# Editing a minibinder against phosphopantetheine adenylyltransferase

## The starting design

The target was phosphopantetheine adenylyltransferase, an enzyme of coenzyme A biosynthesis, and the binder was an 88-residue miniprotein.

Target sequence: MRIAVYPGSFDPITNGHLDIIERAAELFDRLIVAIAKNPMKKPLFTLEERLDMLRETLKYYPNIEIDSFEGLTVNYLKAKNAQVIIRGLRAISDFENEFMMALTNKKLVPWVETIFLMTKAEYSFISSSAVKEVAMYGGCLKGLVPEYVELKLREKFQKEGC

Starting binder: QLYRIVEIEVIFTKNPDGTTTITIIITTIDENGVETEIEIEEYDTDLTLEEVLDSPELTEILKEIIDRLLDSENKPDIIYINFIFKEQ

Predicted complex (target, then binder):
């Protein structure tokens, strides 16, 4: 049984994340979409708000588990009996950081594997940061995030978009 | 759903003299699951494994490989990278 973990802040989940999640769910027996808590960052959405958005967005995928963790991703993989870390790759400029993370994880836990899924061109410009900026200024969120996430962004900023 | 996949295996072999050989195997798999191409690159270094892993040259080699793959007309949907540590 091959279990993969897709870690991230998901603040919020975007259509770029969803593209990666859907493809990863096809490749593994189980996929854990996991919020990696970062105590050095202040997210827009609370942990519970992010978990709620993940659960609602992903509720019809029978092999997806939603979770959160703090600390090293490889320790989380050990705890979940998972073997693979999923990463999205939007552009070559992301590769240096992703490579160093993958190498560091492999040094810590020699059996861990990292798989990069290439973001489809139509989603390559979508990030949680870009989405939050669009929402903050009342811009159109269509095509950027799932419908439930759009609703939560509109509620958070109390603004109408398109 | 069938994906175009590139598998990159980066093999670090610790030689008896303490130096490291880097072997990079690039396997292209088409949407039908057929291996269409295998490329093998090998780099003998005077470096220990720790020195190789800290080396900017390794990062640059992999970056050039990834950049070439992303610029192709048959750009992969998935790039699978695995690091393998061996001793001779």
């Amino acid at each position: 049984m091959r279990i993969a973990v897709y870690p991230g802040s998901f603040d919020p989940i975007t259509n770029g994340h969803l593209d990666i999640i859907e493809r990863a769910a096809e490749l593994f027996d189980r996929l854990i979409v996991a919020i990696a808590k970062n105590p050095m960052k202040k997210p827009l959405f609370t942990l519970e708000e992010r978990l709620d958005m993940l659960r609602e967005t992903l509720k019809y995928y029978p092999n997806i588990e939603i979770d959160s963790f703090e600390g090293l991703t490889v320790n989380y993989l050990k705890a979940k009996n998972a073997q693979v870390i999923i990463r999205g790759l939007r552009a070559i400029s992301d590769f240096e950081n992703e490579f160093m993370m993958a190498l560091t994880n492999k040094k810590l836990v020699p059996w861990v594997e990292t798989i990069f899924l290439m973001t489809k061109a139509e989603y390559s410009f979508i990030s949680s940061s870009a989405v939050k900026e669009v929402a903050m200024y009342g811009g159109c969120l269509k095509g950027l995030v799932p419908e439930y996430v759009e609703l939560k962004l509109r509620e958070k900023f109390q603004k109408e978009g398109c | 759903q069938l994906y175009r996949i590139v598998e990159i295996e980066v093999i670090f072999t610790k030689n008896p003299d303490g130096t490291t050989t880097i072997t990079i195997i690039i396997t292209t798999i088409d949407e039908n699951g057929v291996e269409t191409e295998i490329e093998i690159e090998e780099y003998d270094t005077d470096l220990t494994l720790e020195e190789v892993l800290d080396s900017p040259e390794l990062t640059e080699i992999l970056k050039e490989i990834i950049d070439r793959l992303l610029d192709s007309e048959n750009k992969p949907d998935i790039i699978y990278i695995n690091f393998i540590f061996k001793e001779q």

All structures and binding changes described here were predicted by computation, not observed in experiments.

The binder's fourth strand ran alongside a target strand, with binder D77 and I79 forming backbone hydrogen bonds to target M118 and F116. Its second helix covered target I92, F95, E96 and F99, while its first helix reached target L103 and K107. In each round, edits were made to the parent, the best design so far.

## Round 1: D77W

Binder D77, in the loop before the fourth strand, hydrogen-bonded through its backbone to target R23 and M118. The D77W variant was predicted to be a far worse binder than the parent. It could not be placed reliably on the target, so its contacts were unknown. The loop may have needed aspartate's charge or shape.

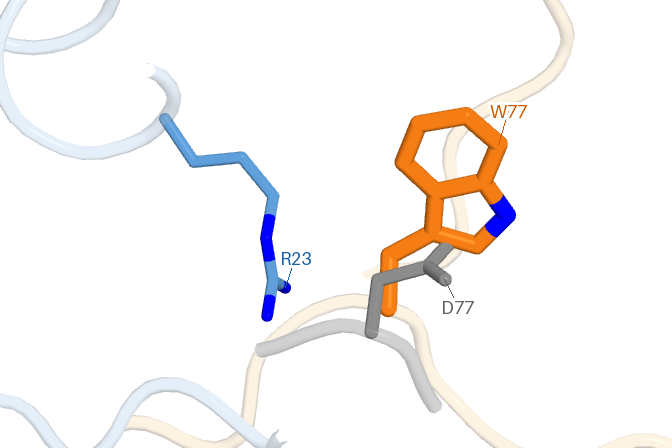
D77W is overlaid on the parent's pose near target R23, with the old side chain gray, the new one orange and the target blue. The close-ups each come from a single predicted structure, whose polar contacts are dashed; the text goes by what most predictions agree on, which may be fewer bonds.

## Round 2: L62T

Binder L62, in the second helix, rested against target F95 and F99. Carrying L62T, the binder fell well short of the parent in predicted binding. Its position on the target was again uncertain. Threonine, shorter and more polar, probably covered this aromatic patch poorly.

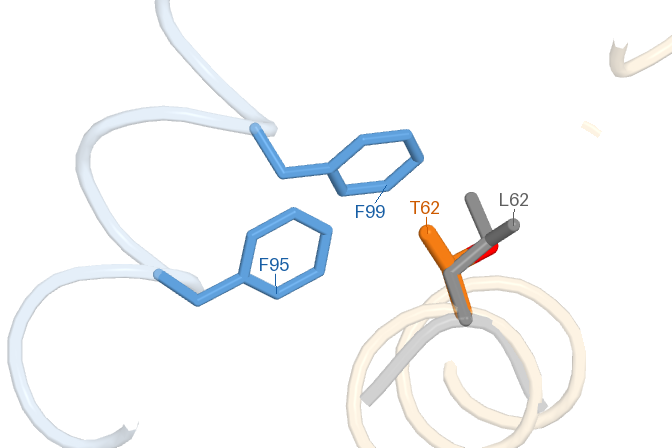
L62T is overlaid on the parent's pose beside target F95 and F99.

## Round 3: I66T and F83W

Binder I66, in the second helix, touched target I92 and F95. Binder F83, on the fourth strand, met target F99, A102 and K106, with a backbone hydrogen bond to the lysine. With I66T and F83W, the design ended up a stronger predicted binder and became the parent.

T66 lay against target F95 and F99, and W83 against target L103 and K106, while some other helix contacts lapsed. The broad indole may have suited the target's helical surface, but neither edit could be credited alone.

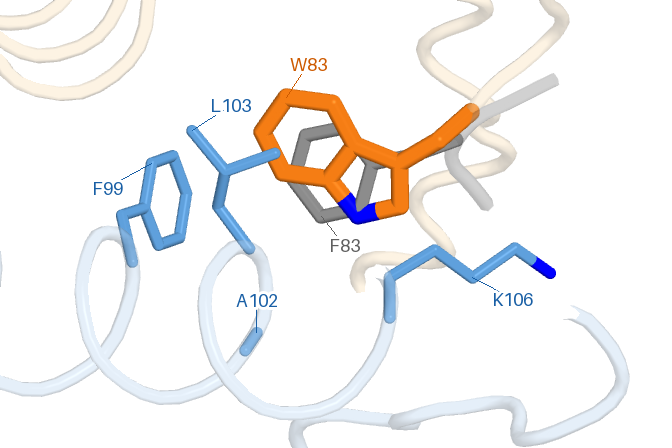
F83W is shown with target F99, A102, L103 and K106.

## Round 4: L53E

Binder L53, in the first helix, touched target L103 and K107. Swapping in L53E strengthened predicted binding, and the edit was carried forward. E53 gave up target L103 but formed a salt bridge with K107. Pairing with the lysine's charge was apparently worth more than the lost hydrophobic contact.

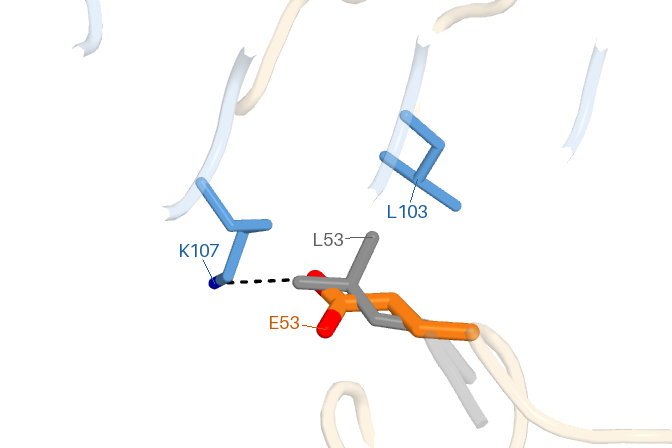
L53E is shown with target L103 and K107.

## Round 5: T66Y

In the new parent, binder T66 touched target F95. The outcome of T66Y was no real change in predicted binding, and threonine stayed. Y66 reached target L89, F95 and M118 and hydrogen-bonded to the backbone of target R90. Binder L70 meanwhile traded target F95 for A91. There seemed to be room for a large ring, but the added contacts brought no net benefit.

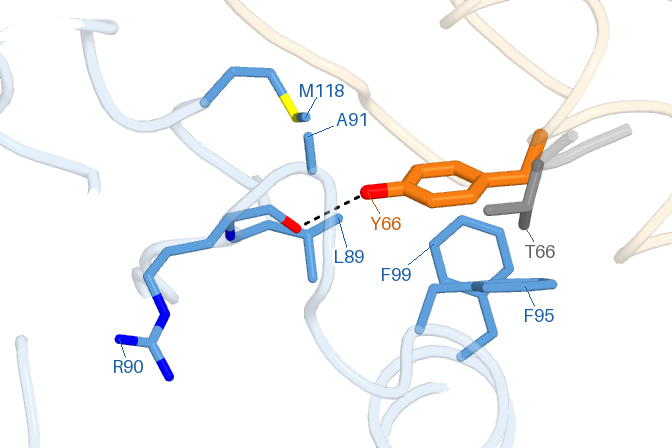
T66Y is shown among target L89, R90, F95 and M118.

## Round 6: Y3W and F85Y

Binder Y3, near the N-terminus, lay against target R23 and L27 and hydrogen-bonded to target E26. Binder F85, on the fourth strand, touched target K107. The Y3W and F85Y variant was a worse predicted binder than the parent.

W3 kept the nonpolar contacts but, lacking the hydroxyl, lost the hydrogen bond. Y85 only grazed target L103 and K107. Either edit could have been responsible.

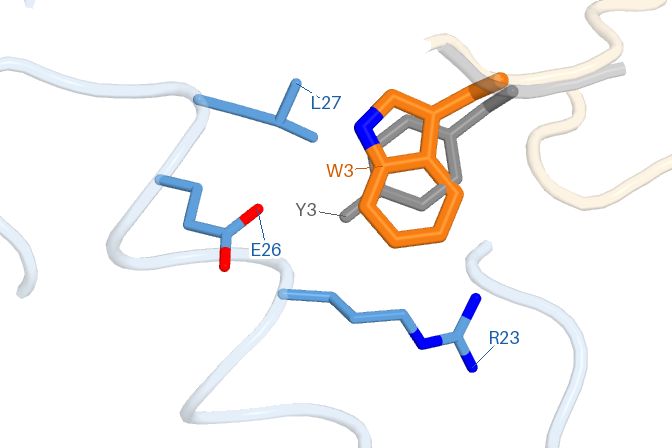
Y3W is shown with target R23, E26 and L27.

## Round 7: Y80F and F85P

On the fourth strand, binder Y80 touched target I115 and binder F85 touched target K107. Carrying Y80F and F85P, the design underperformed the parent in predicted binding.

The binder docked differently, with F80 against target L89, F95 and F116 and P85 making no lasting contact. Proline lacks a backbone NH and may have disturbed the strand, though the two edits were not separated.

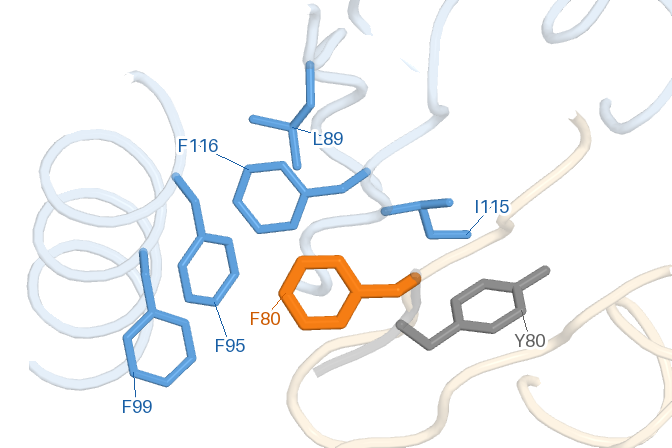
Y80F is shown with target L89, F95, I115 and F116.

## Round 8: W83N

Binder W83 lay across target F99, L103 and K106. With W83N, the design ended up a much weaker predicted binder. N83 still reached target L103 and K106 but lost F99, which binder V10 now touched. A small polar amide probably could not replace the hydrophobic surface offered by tryptophan or the original phenylalanine.

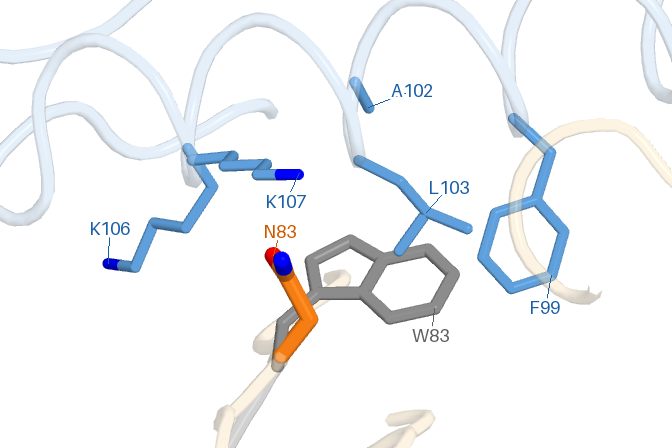
W83N is shown with target F99, L103 and K106.

## Round 9: F85I

Binder F85 leaned against target K107. Swapping in F85I left predicted binding far weaker. I85 had no persistent contact with the target. Being hydrophobic was evidently not enough, and phenylalanine's particular shape may have mattered, since tyrosine and proline had also made little or no contact.

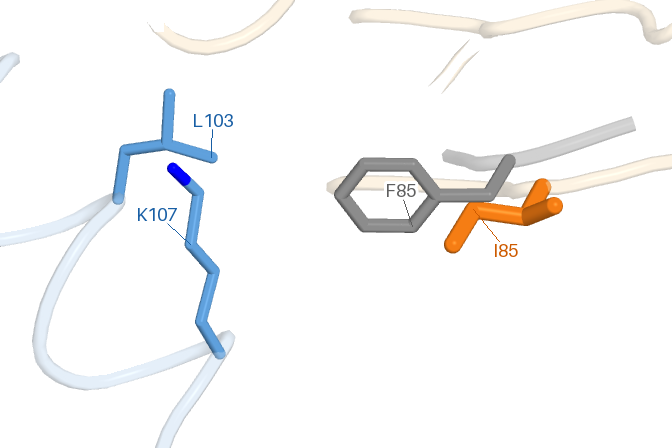
F85I is shown near target L103 and K107.

## Round 10: E53N

Binder E53 touched target K107 and formed a salt bridge with it. The outcome of E53N was a loss of predicted binding. The shorter, neutral N53 only brushed target M100, L103 and K107, and binder T66 and L70 slipped off target F95. As with leucine, the missing negative charge was a likely cause.

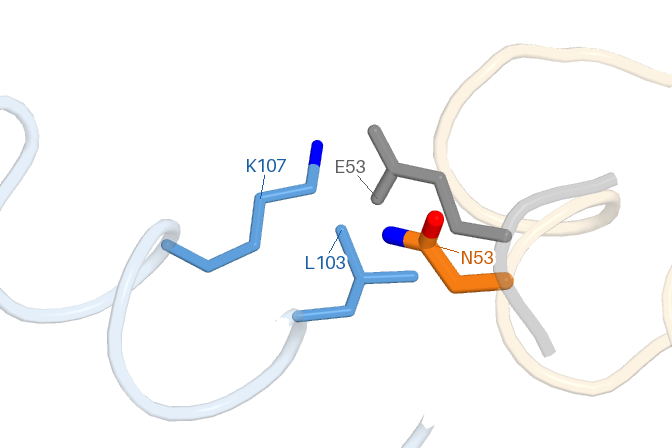
E53N is shown with target L103 and K107.

## Round 11: D77S

In this parent, binder D77 made a backbone hydrogen bond to target M118. The D77S variant was predicted to bind far worse. S77 kept that bond, so the contacts did not explain the loss. With small serine failing like bulky tryptophan, the carboxylate may have been needed, perhaps to shape the loop or to complement nearby target R23.

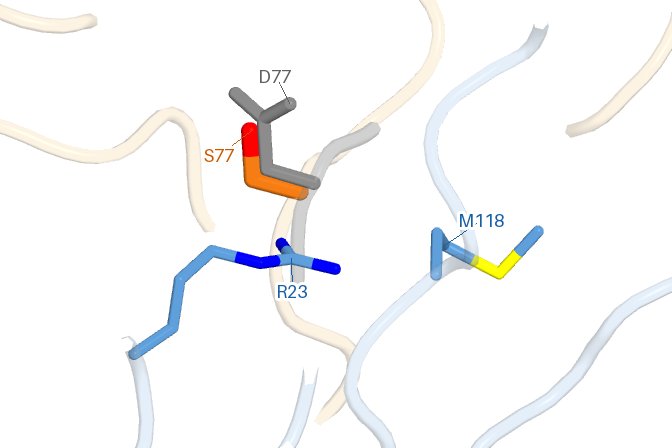
D77S is shown with target R23 and M118.

## Round 12: F85K

Binder F85 sat against target K107, the partner of binder E53. Carrying F85K, the binder fell far behind the parent in predicted binding. K85 found no stable hold on the target, and E53 lost its contact and salt bridge with K107. Beyond removing the ring, the edit may have introduced repulsion between the lysines.

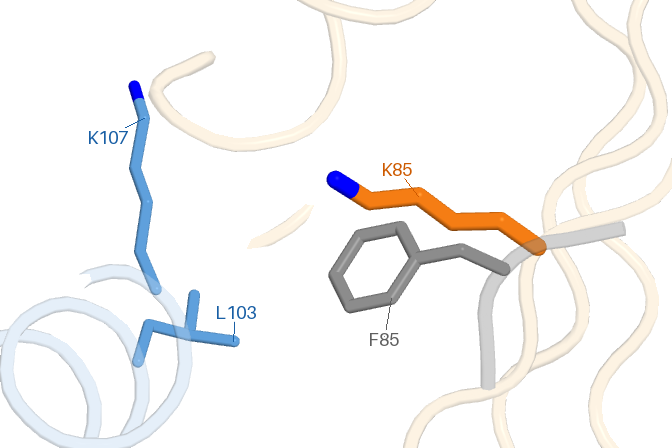
F85K is shown near target L103 and K107.

## Round 13: K63Y

Binder K63, in the second helix, lay against target E96 and formed a salt bridge with it. With K63Y, the design ended up a weaker predicted binder. Y63 touched target I92 and E96, and binder T66 also gained I92, but this apparently did not repay the lost charge pair.

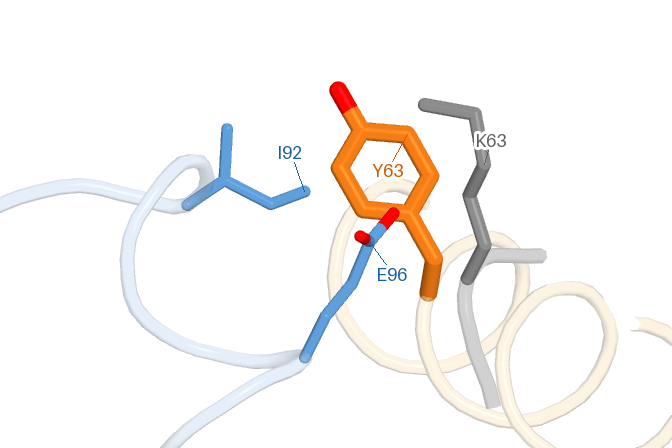
K63Y is shown with target I92 and E96.

## Round 14: K63L

The parent still had the salt bridge from binder K63 to target E96. Swapping in K63L left the binder weaker in the prediction. L63 touched the glutamate but could not pair with its charge. Similar results for aromatic and aliphatic replacements pointed to the value of lysine's positive charge.

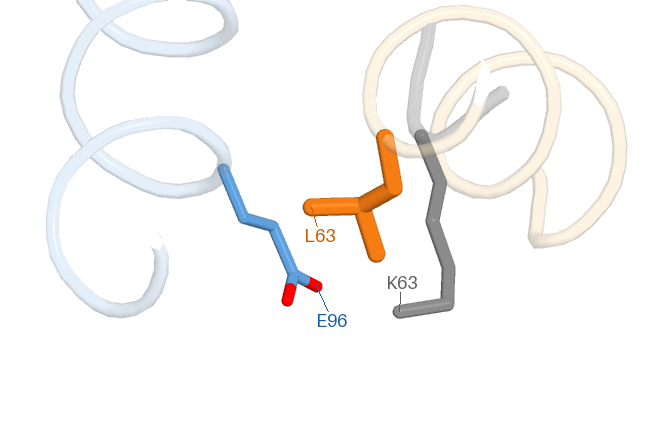
K63L is shown with target E96.

## Round 15: L62R and T66R

In the second helix, binder L62 touched target F99 and binder T66 touched target F95. The outcome of L62R with T66R was a large loss of predicted binding.

The binder shifted, placing R62 against target E96, F99 and M100, while R66 touched target I92 and formed a salt bridge with E96. Binder residues 66 and 70 both lost target F95. Putting charges over a largely hydrophobic patch probably cost more than the bridge returned, though each edit's share was unknown.

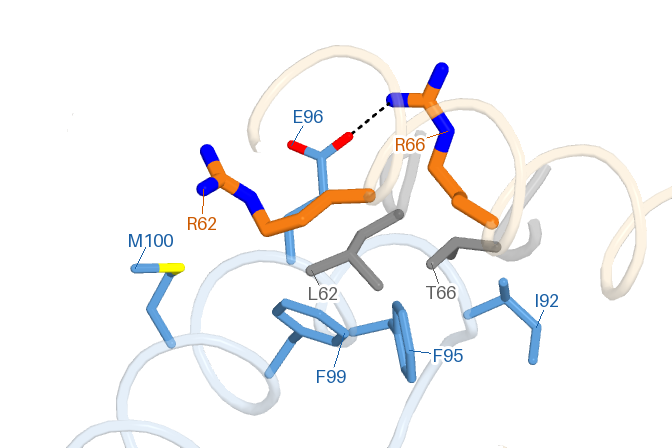
T66R and L62R are shown with target I92, F95, E96, F99 and M100.

## Round 16: L62F and D77L

Binder L62 touched target F99, and binder D77 bonded to the backbone of target M118. The L62F and D77L variant was a far worse predicted binder than the parent.

F62 met target F99 and M100, while L77 kept the backbone bond and added nonpolar contact with M118. These contacts did not account for the decline. Losing aspartate was a plausible cause, given the earlier rounds, leaving the effect of L62F unresolved.

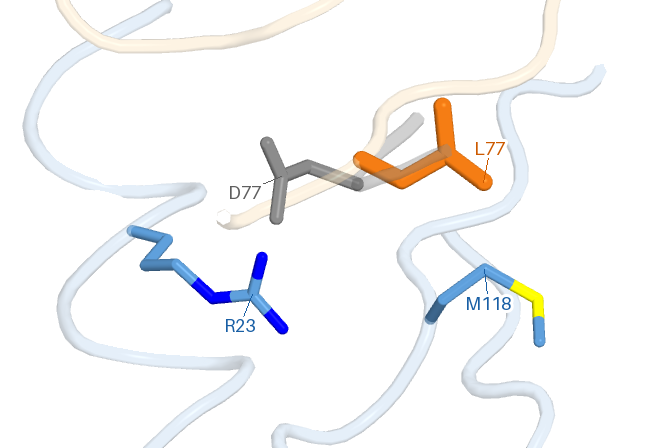
D77L is shown with target R23 and M118.

## Round 17: I81S

Binder I81, on the fourth strand, rested against target F99 and F116. Carrying I81S, the binder outperformed the parent in predicted binding, and the edit was kept.

S81 retained both contacts and hydrogen-bonded to the backbone of target T114 through its own backbone and its hydroxyl. Binder I8 and V10 gained target F95 and F99, respectively, while binder T66 and L70 left F95. The smaller side chain may have let the strands draw closer and extend their pairing.

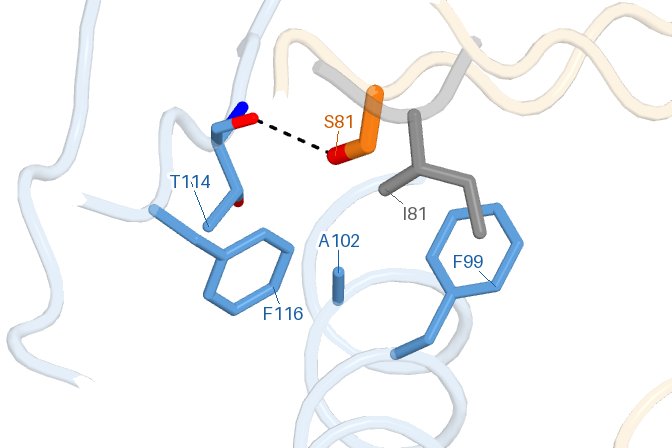
I81S is shown with target F99, T114 and F116.

## The final design

The best design carried L53E, I66T, I81S and F83W. It was predicted to bind far better than the starting design, with a confidently modelled interface.

Final binder: QLYRIVEIEVIFTKNPDGTTTITIIITTIDENGVETEIEIEEYDTDLTLEEVEDSPELTEILKEITDRLLDSENKPDIIYSNWIFKEQ

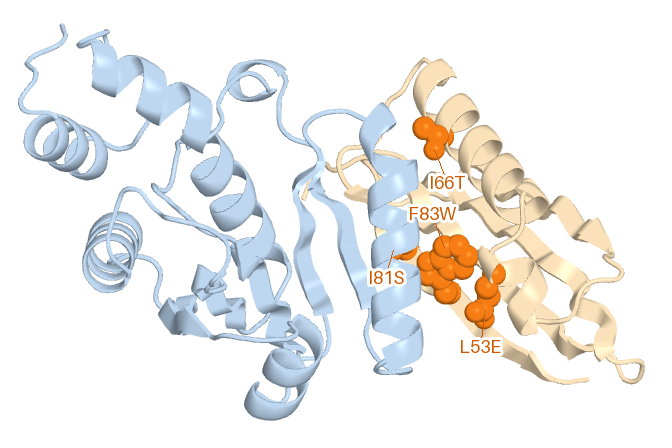
The final complex shows the target in pale blue and the binder in pale orange, with side chains that differ from the start as orange spheres.

## What this target wants from a binder

The predictions favored a binder strand paired with target T114, F116 and M118, with serine at binder position 81 adding hydrogen bonds. They also favored hydrophobic cover for target F95, F99 and L103, including leucine at binder position 62 and a large aromatic at 83. Binder position 66 was more permissive, accepting threonine or tyrosine.

Around that core, the predictions favored glutamate at binder position 53, opposite target K107. Lysine at 63 beat neutral replacements opposite target E96, although that salt bridge was absent from the final model. Binder D77 and F85 were best left alone, since every variant replacing either lost predicted binding despite their modest contacts.

The changes to avoid were small polar residues at binder positions 62 and 83, arginines together at 62 and 66, and lysine at 85 beside target K107. Extra contacts alone were no assurance of better predicted binding.